# Side-chain requirements for binding a DUF4402 domain

The site studied here, on a DUF4402 domain-containing protein from Erythrobacteraceae, posed a problem of grip. Its strands and loops were rich in threonine, alanine and glycine, with few large hydrophobic groups and few charges. A binder had to draw its affinity from small nonpolar patches and scattered hydrogen-bonding partners.

Target sequence: MNSTLRNAAVGMALAALGFSTSASAATATATAQANILTSLSVTATDALLDFGTVANSGVGGNVTVNAATGARTCTPGLVCTAGSPGVATFHVTGENGLPVGISFTNQTIQLQSGANVLPLTLASQYATLALGPSGGDFNVGGTLTLATNQAAGVYSGQFEVVVLYN

Starting design, an 81-residue minibinder: SLPYMKVPDPDRPGRMKRLDLENISEEEIEEYIELVDEALERQLELMRELGLREEDLQSVRESFEAIREVLEEVREERRAQ

This is the structural model for those sequences.
């Protein structure tokens, strides 16, 4: 007689342990978002910033090629002869309608003629350029700083332009 | 005198072209001054819509003003013959 009740009691205990009610589930929602832009590209369409020919009369001074116009100006005491000074030109492609910032890896570089150096401070036509459907162009000019005793020679060097989305 | 200038190309927005200043006519100069002014206003409008700082707008104004000054100088030279 008692074995049936013991088996029923064990059975009811196992049934109670075996039959769990469904628990309430909690859920939450989050949003993922990304903004993918067209890659920036910058190329030199005219890779020469040219200051032309300058005669130093022993006083030094500055020679500037205007970044917007390509016009050369020389401080009193320098003789800037006829020649073909001109700006370098760069072409940027990227996301139409977005602005890019324009800068230089080194804004001042040293042009060289053998062991002799000539400081060049670079200038961009624009600090920021809004890109159109075909991207955008900008010019680069700069200023040479000639010492009083600047040695004669052909001075040259390279510079690097940096373009970034703002 | 400046023999050429790199200016905005009216046929390719955002690109530059080489403008021959030695052989340019007075009529062509007048057309280019108008094109430069229009290009400036379009660029400034876009930059303002993007919320850019006055410093950024200033560099664009200065660039286009320098270009206009050269074109005006060449125009006066043509008028003086």
């Amino acid at each position: 007689m008692n074995s049936t009740l013991r088996n029923a009691a064990v059975g009811m205990a196992l049934a109670a342990l075996g039959f769990s009610t469904s628990a309430s589930a909690a859920t939450a929602t989050a949003t993922a978002q990304a903004n993918i832009l067209t890659s920036l590209s910058v190329t030199a369409t005219d890779a020469l910033l040219d200051f032309g020919t300058v005669a130093n009369s022993g006083v030094g001074g500055n020679v500037t090629v205007n970044a917007a116009t390509g016009a050369r100006t020389c401080t009193p005491g320098l003789v800037c002869t006829a020649g073909s000074p001109g700006v370098a030109t760069f072409h940027v492609t990227g996301e139409n309608g977005l602005p890019v910032g324009i800068s230089f890896t080194n804004q001042t570089i040293q042009l060289q003629s053998g062991a002799n150096v000539l400081p060049l401070t670079l200038a961009s036509q624009y600090a920021t350029l809004a890109l159109g459907p075909s991207g955008g162009d900008f010019n680069v000019g700069g200023t040479l700083t000639l010492a009083t005793n600047q040695a004669a020679g052909v001075y040259s060097g390279q510079f690097e332009v940096v373009v970034l989305y703002n | 005198s400046l023999p050429y200038m790199k200016v905005p190309d009216p046929d390719r927005p955002g690109r530059m072209k080489r403008l021959d200043l030695e052989n340019i006519s007075e009529e062509e100069i007048e057309e280019y001054i108008e094109l430069v002014d229009e290009a400036l206003e379009r660029q400034l409008e876009l930059m303002r819509e993007l919320g850019l700082r006055e410093e950024d707008l200033q560099s664009v104004r200065e660039s286009f003003e320098a270009i206009r000054e050269v074109l005006e100088e060449v125009r006066e030279e043509r008028r003086a013959q």

Nothing was measured, and all structures and effects on binding came from computational prediction. Each candidate carried one swap in the binder and was compared with the reference, the best design up to that point.

## The binder's strands and their surroundings

The first candidate carried Y4->T, and predicted binding dropped sharply. The tyrosine, in the binder's first strand, had only grazed target T69, P85 and G86, yet with threonine the complex could not be modelled reliably. Such light contacts did not explain so large a loss.

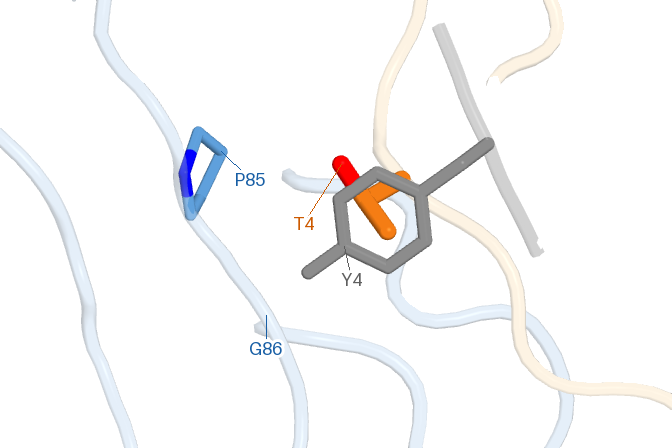
Y4->T near target P85 and G86, with the old side chain in gray, the new in orange and target residues in blue. The close-ups each come from a single predicted structure, whose polar contacts are dashed; a bond that most other predictions lack is treated as absent in the text.

R15->H, in the second strand, was predicted to be unfavorable. Arginine had lain against target H91 and D137, hydrogen-bonding to the first and forming a salt bridge with the second. Histidine kept the H91 interactions, and the backbone of binder G14 gained a bond to H91. Shorter and mostly uncharged, however, histidine lost D137, which probably accounted for the decline.

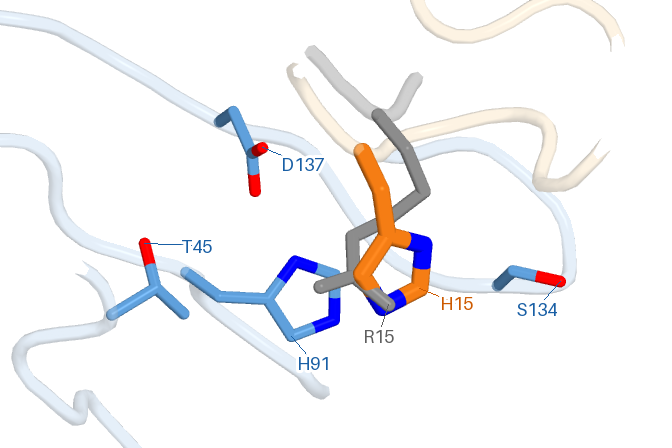
R15->H with target T45, H91, S134 and D137.

I67->L left the modelled hold on the target far looser. Isoleucine in the second helix had rested on target A68, whereas leucine gave no dependable placement of the binder. Since the two are isomers, shape was the likely cause.

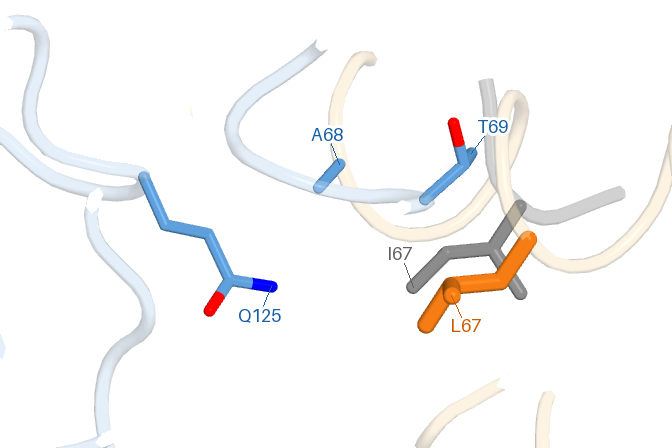
I67->L with target A68, T69 and Q125.

The binder bearing L2->V was expected to bind less well than the reference. Both side chains touched target A71 from the binder's N-terminal loop, although the shorter valine may have covered it less fully.

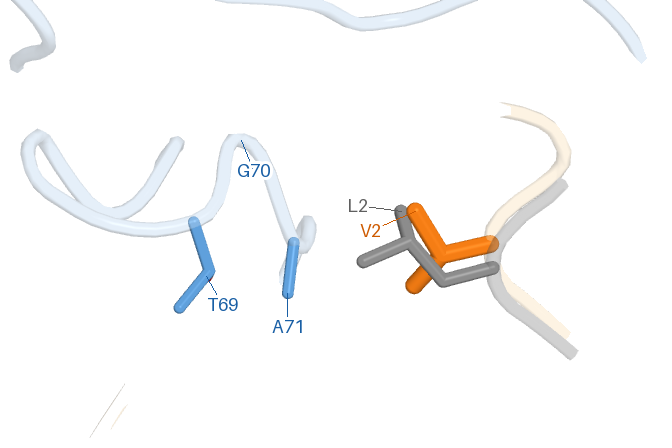
L2->V with target T69, G70 and A71.

## Loops and neighboring contacts

L52->K was judged neutral for predicted binding and was not kept. Lysine preserved this loop position's contact with target P99 and added hydrogen bonds to target N166, including its backbone. Binder S59 also met target Y126, while binder D56 lost its bond to target T128. The gains and the loss may have cancelled.

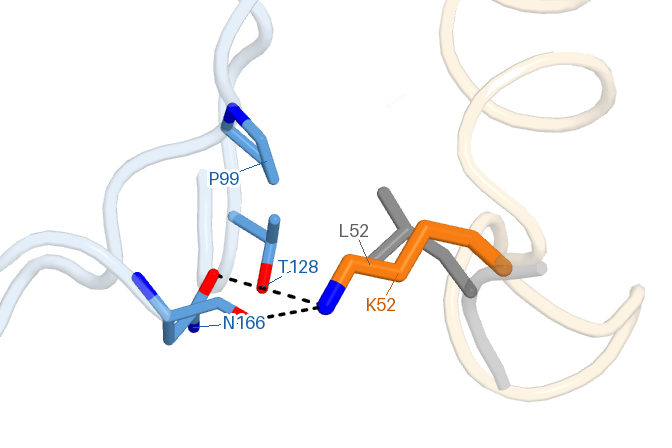
L52->K with target P99, T128 and N166.

With G14->N, binding fell in the model. The backbone bond from this loop to target D137 survived, asparagine bonded to the backbone of target A130, and the backbone of binder P13 bonded to target S134. Binder K6, however, lost its nonpolar contact with target V87. The added bonds did not pay off, perhaps because the loop favored glycine's conformational freedom.

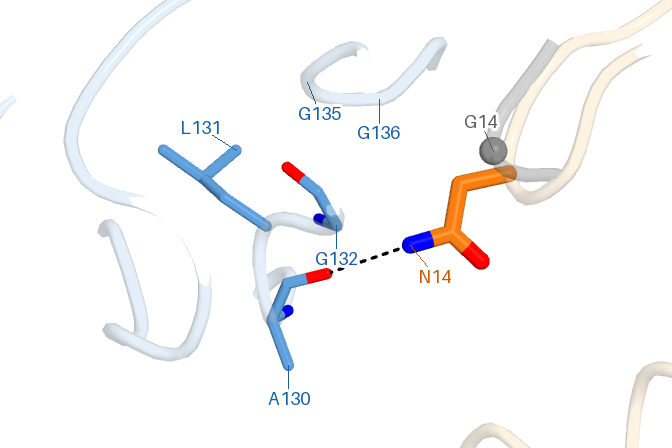
G14->N with target A130, L131, G132, G135 and G136.

L2->E was computed to be strongly unfavorable. The contact between leucine and target A71 gave way to a complex too uncertain to interpret. Together with the valine result, this suggested that the methyl group of A71 was best met by a sizeable, uncharged side chain.

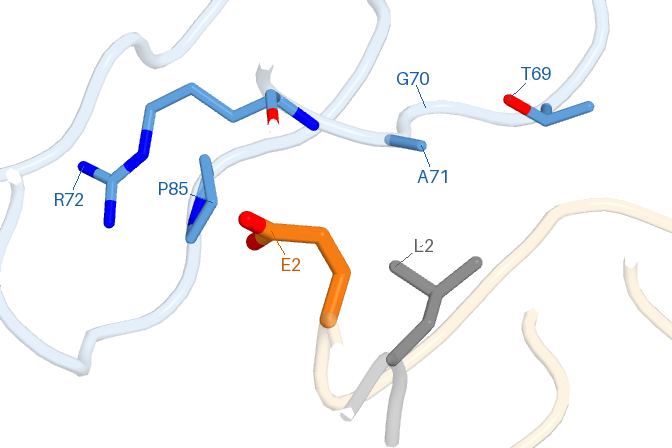
L2->E with target T69, G70, A71, R72 and P85.

Y4->A made the predicted grip much weaker. Like threonine, alanine yielded no trustworthy arrangement in place of the tyrosine that brushed target T69, P85 and G86. The two results together hinted that the large ring supported the binder's own structure.

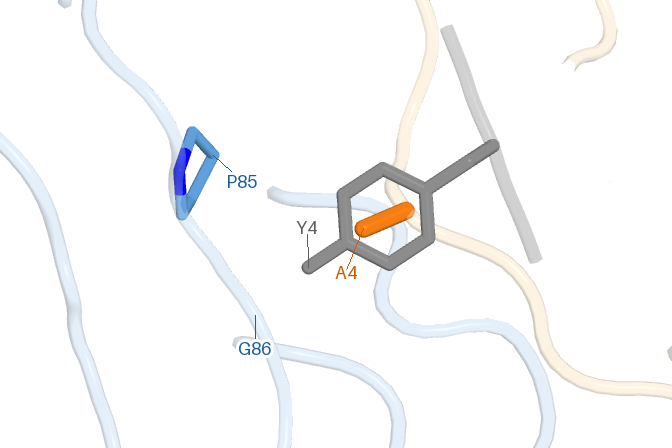
Y4->A with target P85 and G86.

The candidate with V70->A was predicted to adhere far worse than the reference. Valine in the second helix had leaned on target T69, and with alanine the binding mode became uncertain. Although alanine suits helices, it presumably lacked the bulk to maintain this contact.

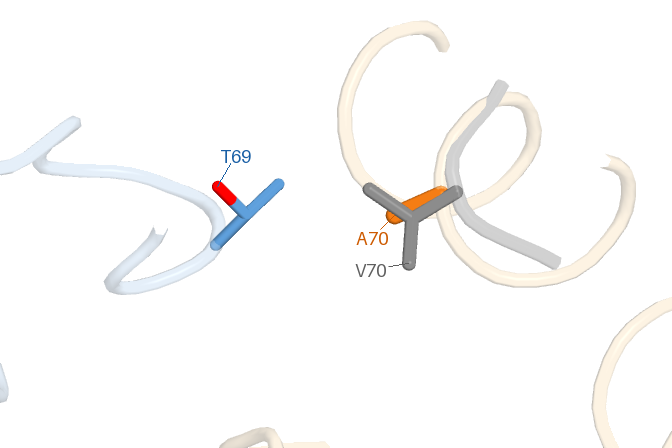
V70->A beside target T69.

## The second strand and the helices

R15->W counted as a loss for modelled binding. Tryptophan lay against target T45 and H91 but gave up arginine's hydrogen bond to H91 and salt bridge to D137, and binder K6 slipped off target V87. Both replacements at this position had thus lost D137, suggesting that aromatic surface could not substitute for charge pairing.

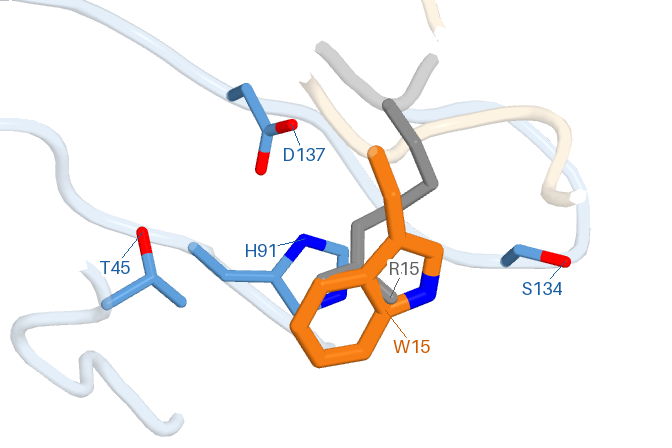
R15->W with target T45, H91, S134 and D137.

When S59->E was tried, predicted binding rose, and this candidate became the reference. Serine in the second helix had hydrogen-bonded to the backbone of target A127. Glutamate kept that bond and also settled against target Y126 and A127, although binder D56 lost its bond to target T128. The longer side chain plausibly helped by covering more surface while still offering a polar tip.

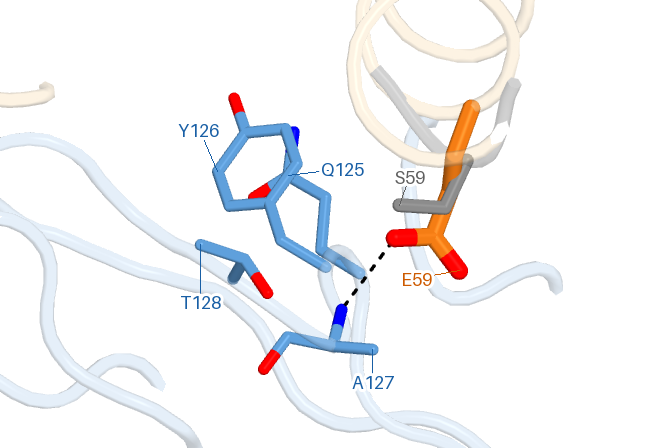
S59->E with target Q125, Y126, A127 and T128.

M16->W, made in that new reference, was predicted to be favorable and was carried forward with E59. Methionine in the second strand had touched target D137 and bonded to it through the binder's backbone. Tryptophan retained both interactions and added a hydrogen bond to the backbone of D137, which its indole NH can donate and methionine's side chain cannot. This probably outweighed the loss of nonpolar contact between binder E59 and target A127.

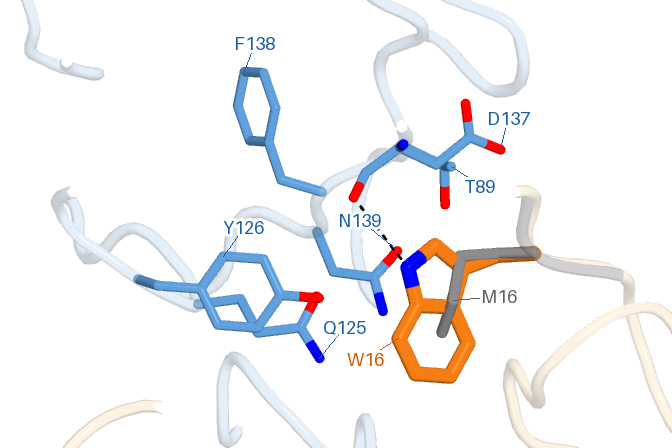
M16->W with target T89, Q125, Y126, D137, F138 and N139.

L46->K loosened the computed hold relative to the doubly swapped reference. Leucine in the first helix had by then only skimmed target A130. Lysine made fuller contact there and binder L52 reached target T128, but binder L50 lost target L98. That loss, or the cost of placing a charge against a nonpolar residue, may have dominated.

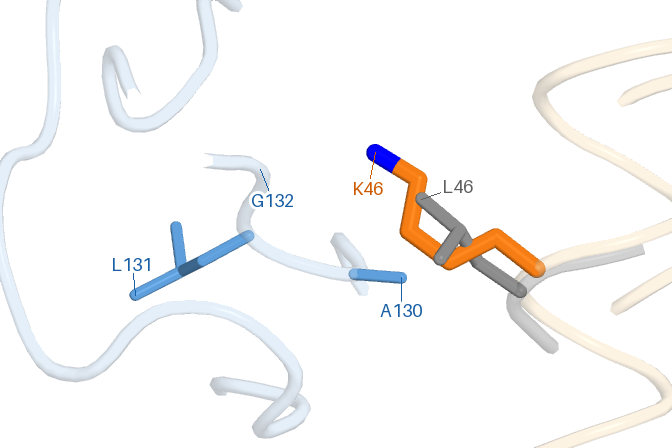
L46->K with target A130, L131 and G132.

The binder bearing D56->M was expected to bind about as well as the reference, which was retained. Methionine lay against target T128, which the aspartate in the second helix had scarcely reached. Closer contact there evidently added little.

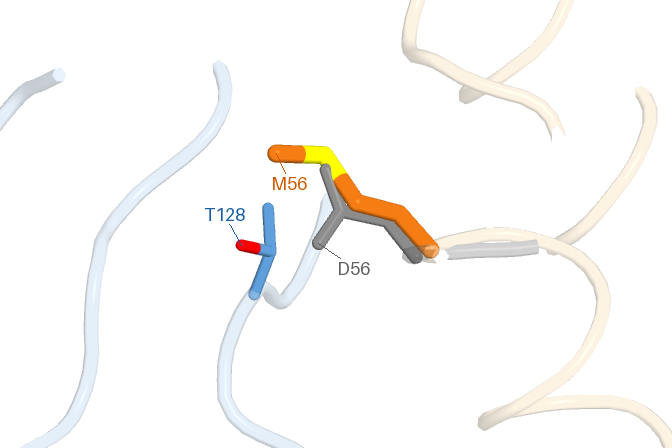
D56->M beside target T128.

I67->M was rated neutral in the prediction and was not adopted. Isoleucine's contact with target A68 became glancing contacts with A68, T69 and Q125, while binder W16 gained contacts with target T89 and F138 and a hydrogen bond to Q125. Flexible methionine may have adapted to a space that leucine could not, although leucine had been tested before W16 and E59 were present.

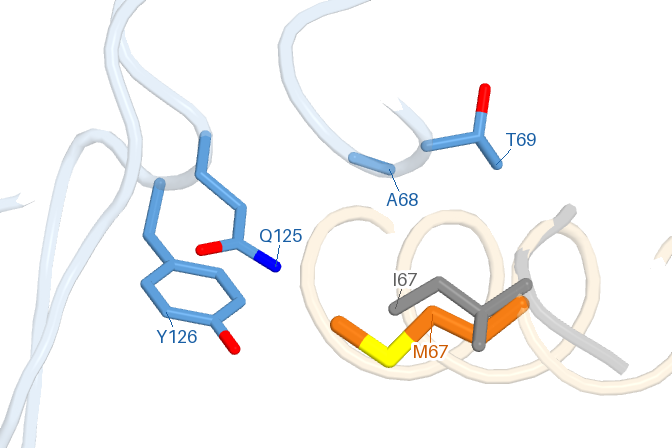
I67->M with target A68, T69, Q125 and Y126.

On introducing V70->P, modelled binding fell steeply. Valine's contact with target T69 was replaced by no credible bound structure. Proline lacks the amide hydrogen that a helix needs and may have distorted it, while the earlier alanine result suggested that losing valine was itself costly.

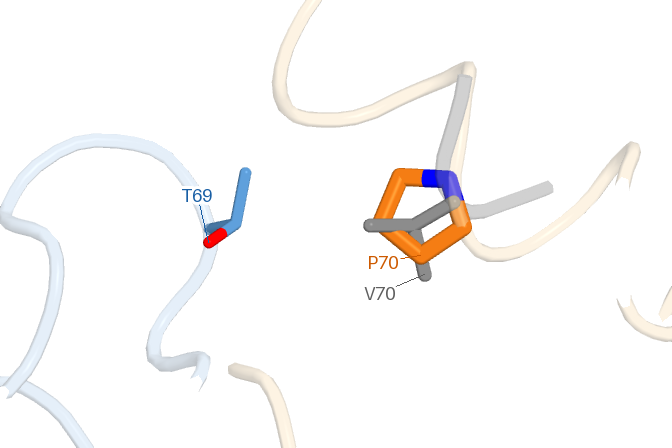
V70->P beside target T69.

## The assembled interface

The best design carried M16->W/S59->E. It was predicted to bind far better than the starting design, and its interface was modelled with confidence.

Final sequence: SLPYMKVPDPDRPGRWKRLDLENISEEEIEEYIELVDEALERQLELMRELGLREEDLQEVRESFEAIREVLEEVREERRAQ

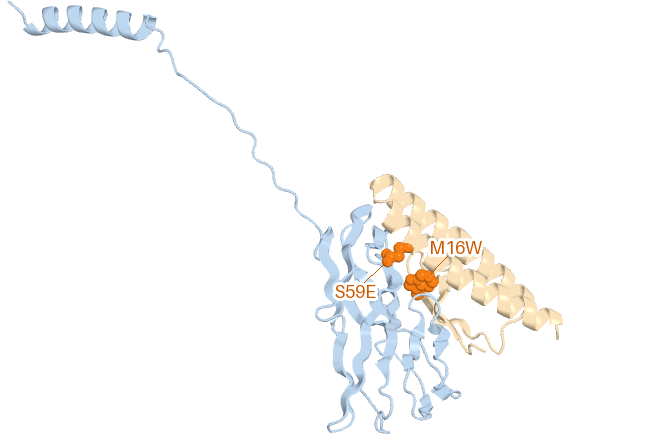
The final complex, with the target in pale blue, the binder in pale orange and the side chains that differ from the start as orange spheres.

The predictions favored a binder that engaged target D137 in several ways: through the backbone of G14, the long cationic side chain of R15, which also bonded to target H91, and the hydrogen-bonding ring of W16. Binder K6 paired with target D46 and bonded to T89, but was never varied. Around target Y126, the long polar E59 was preferred to serine, alongside the untested V60, S63 and F64. Binder L50 and L52 covered target P99, with lysine tolerated at position 52.

The small residues of the target at A68, T69 and A71 appeared to need well-fitted nonpolar partners: isoleucine or methionine at binder position 67, valine at 70 and leucine at 2. Tyrosine was favored at position 4 despite its sparse contacts. The predictions argued against shrinking positions 2, 4 or 70, and against glutamate at 2, asparagine at 14, histidine or tryptophan at 15, lysine at 46, leucine at 67 and proline at 70. Added contacts alone did not ensure better predicted binding, and both retained swaps extended an existing interaction while preserving its hydrogen bond.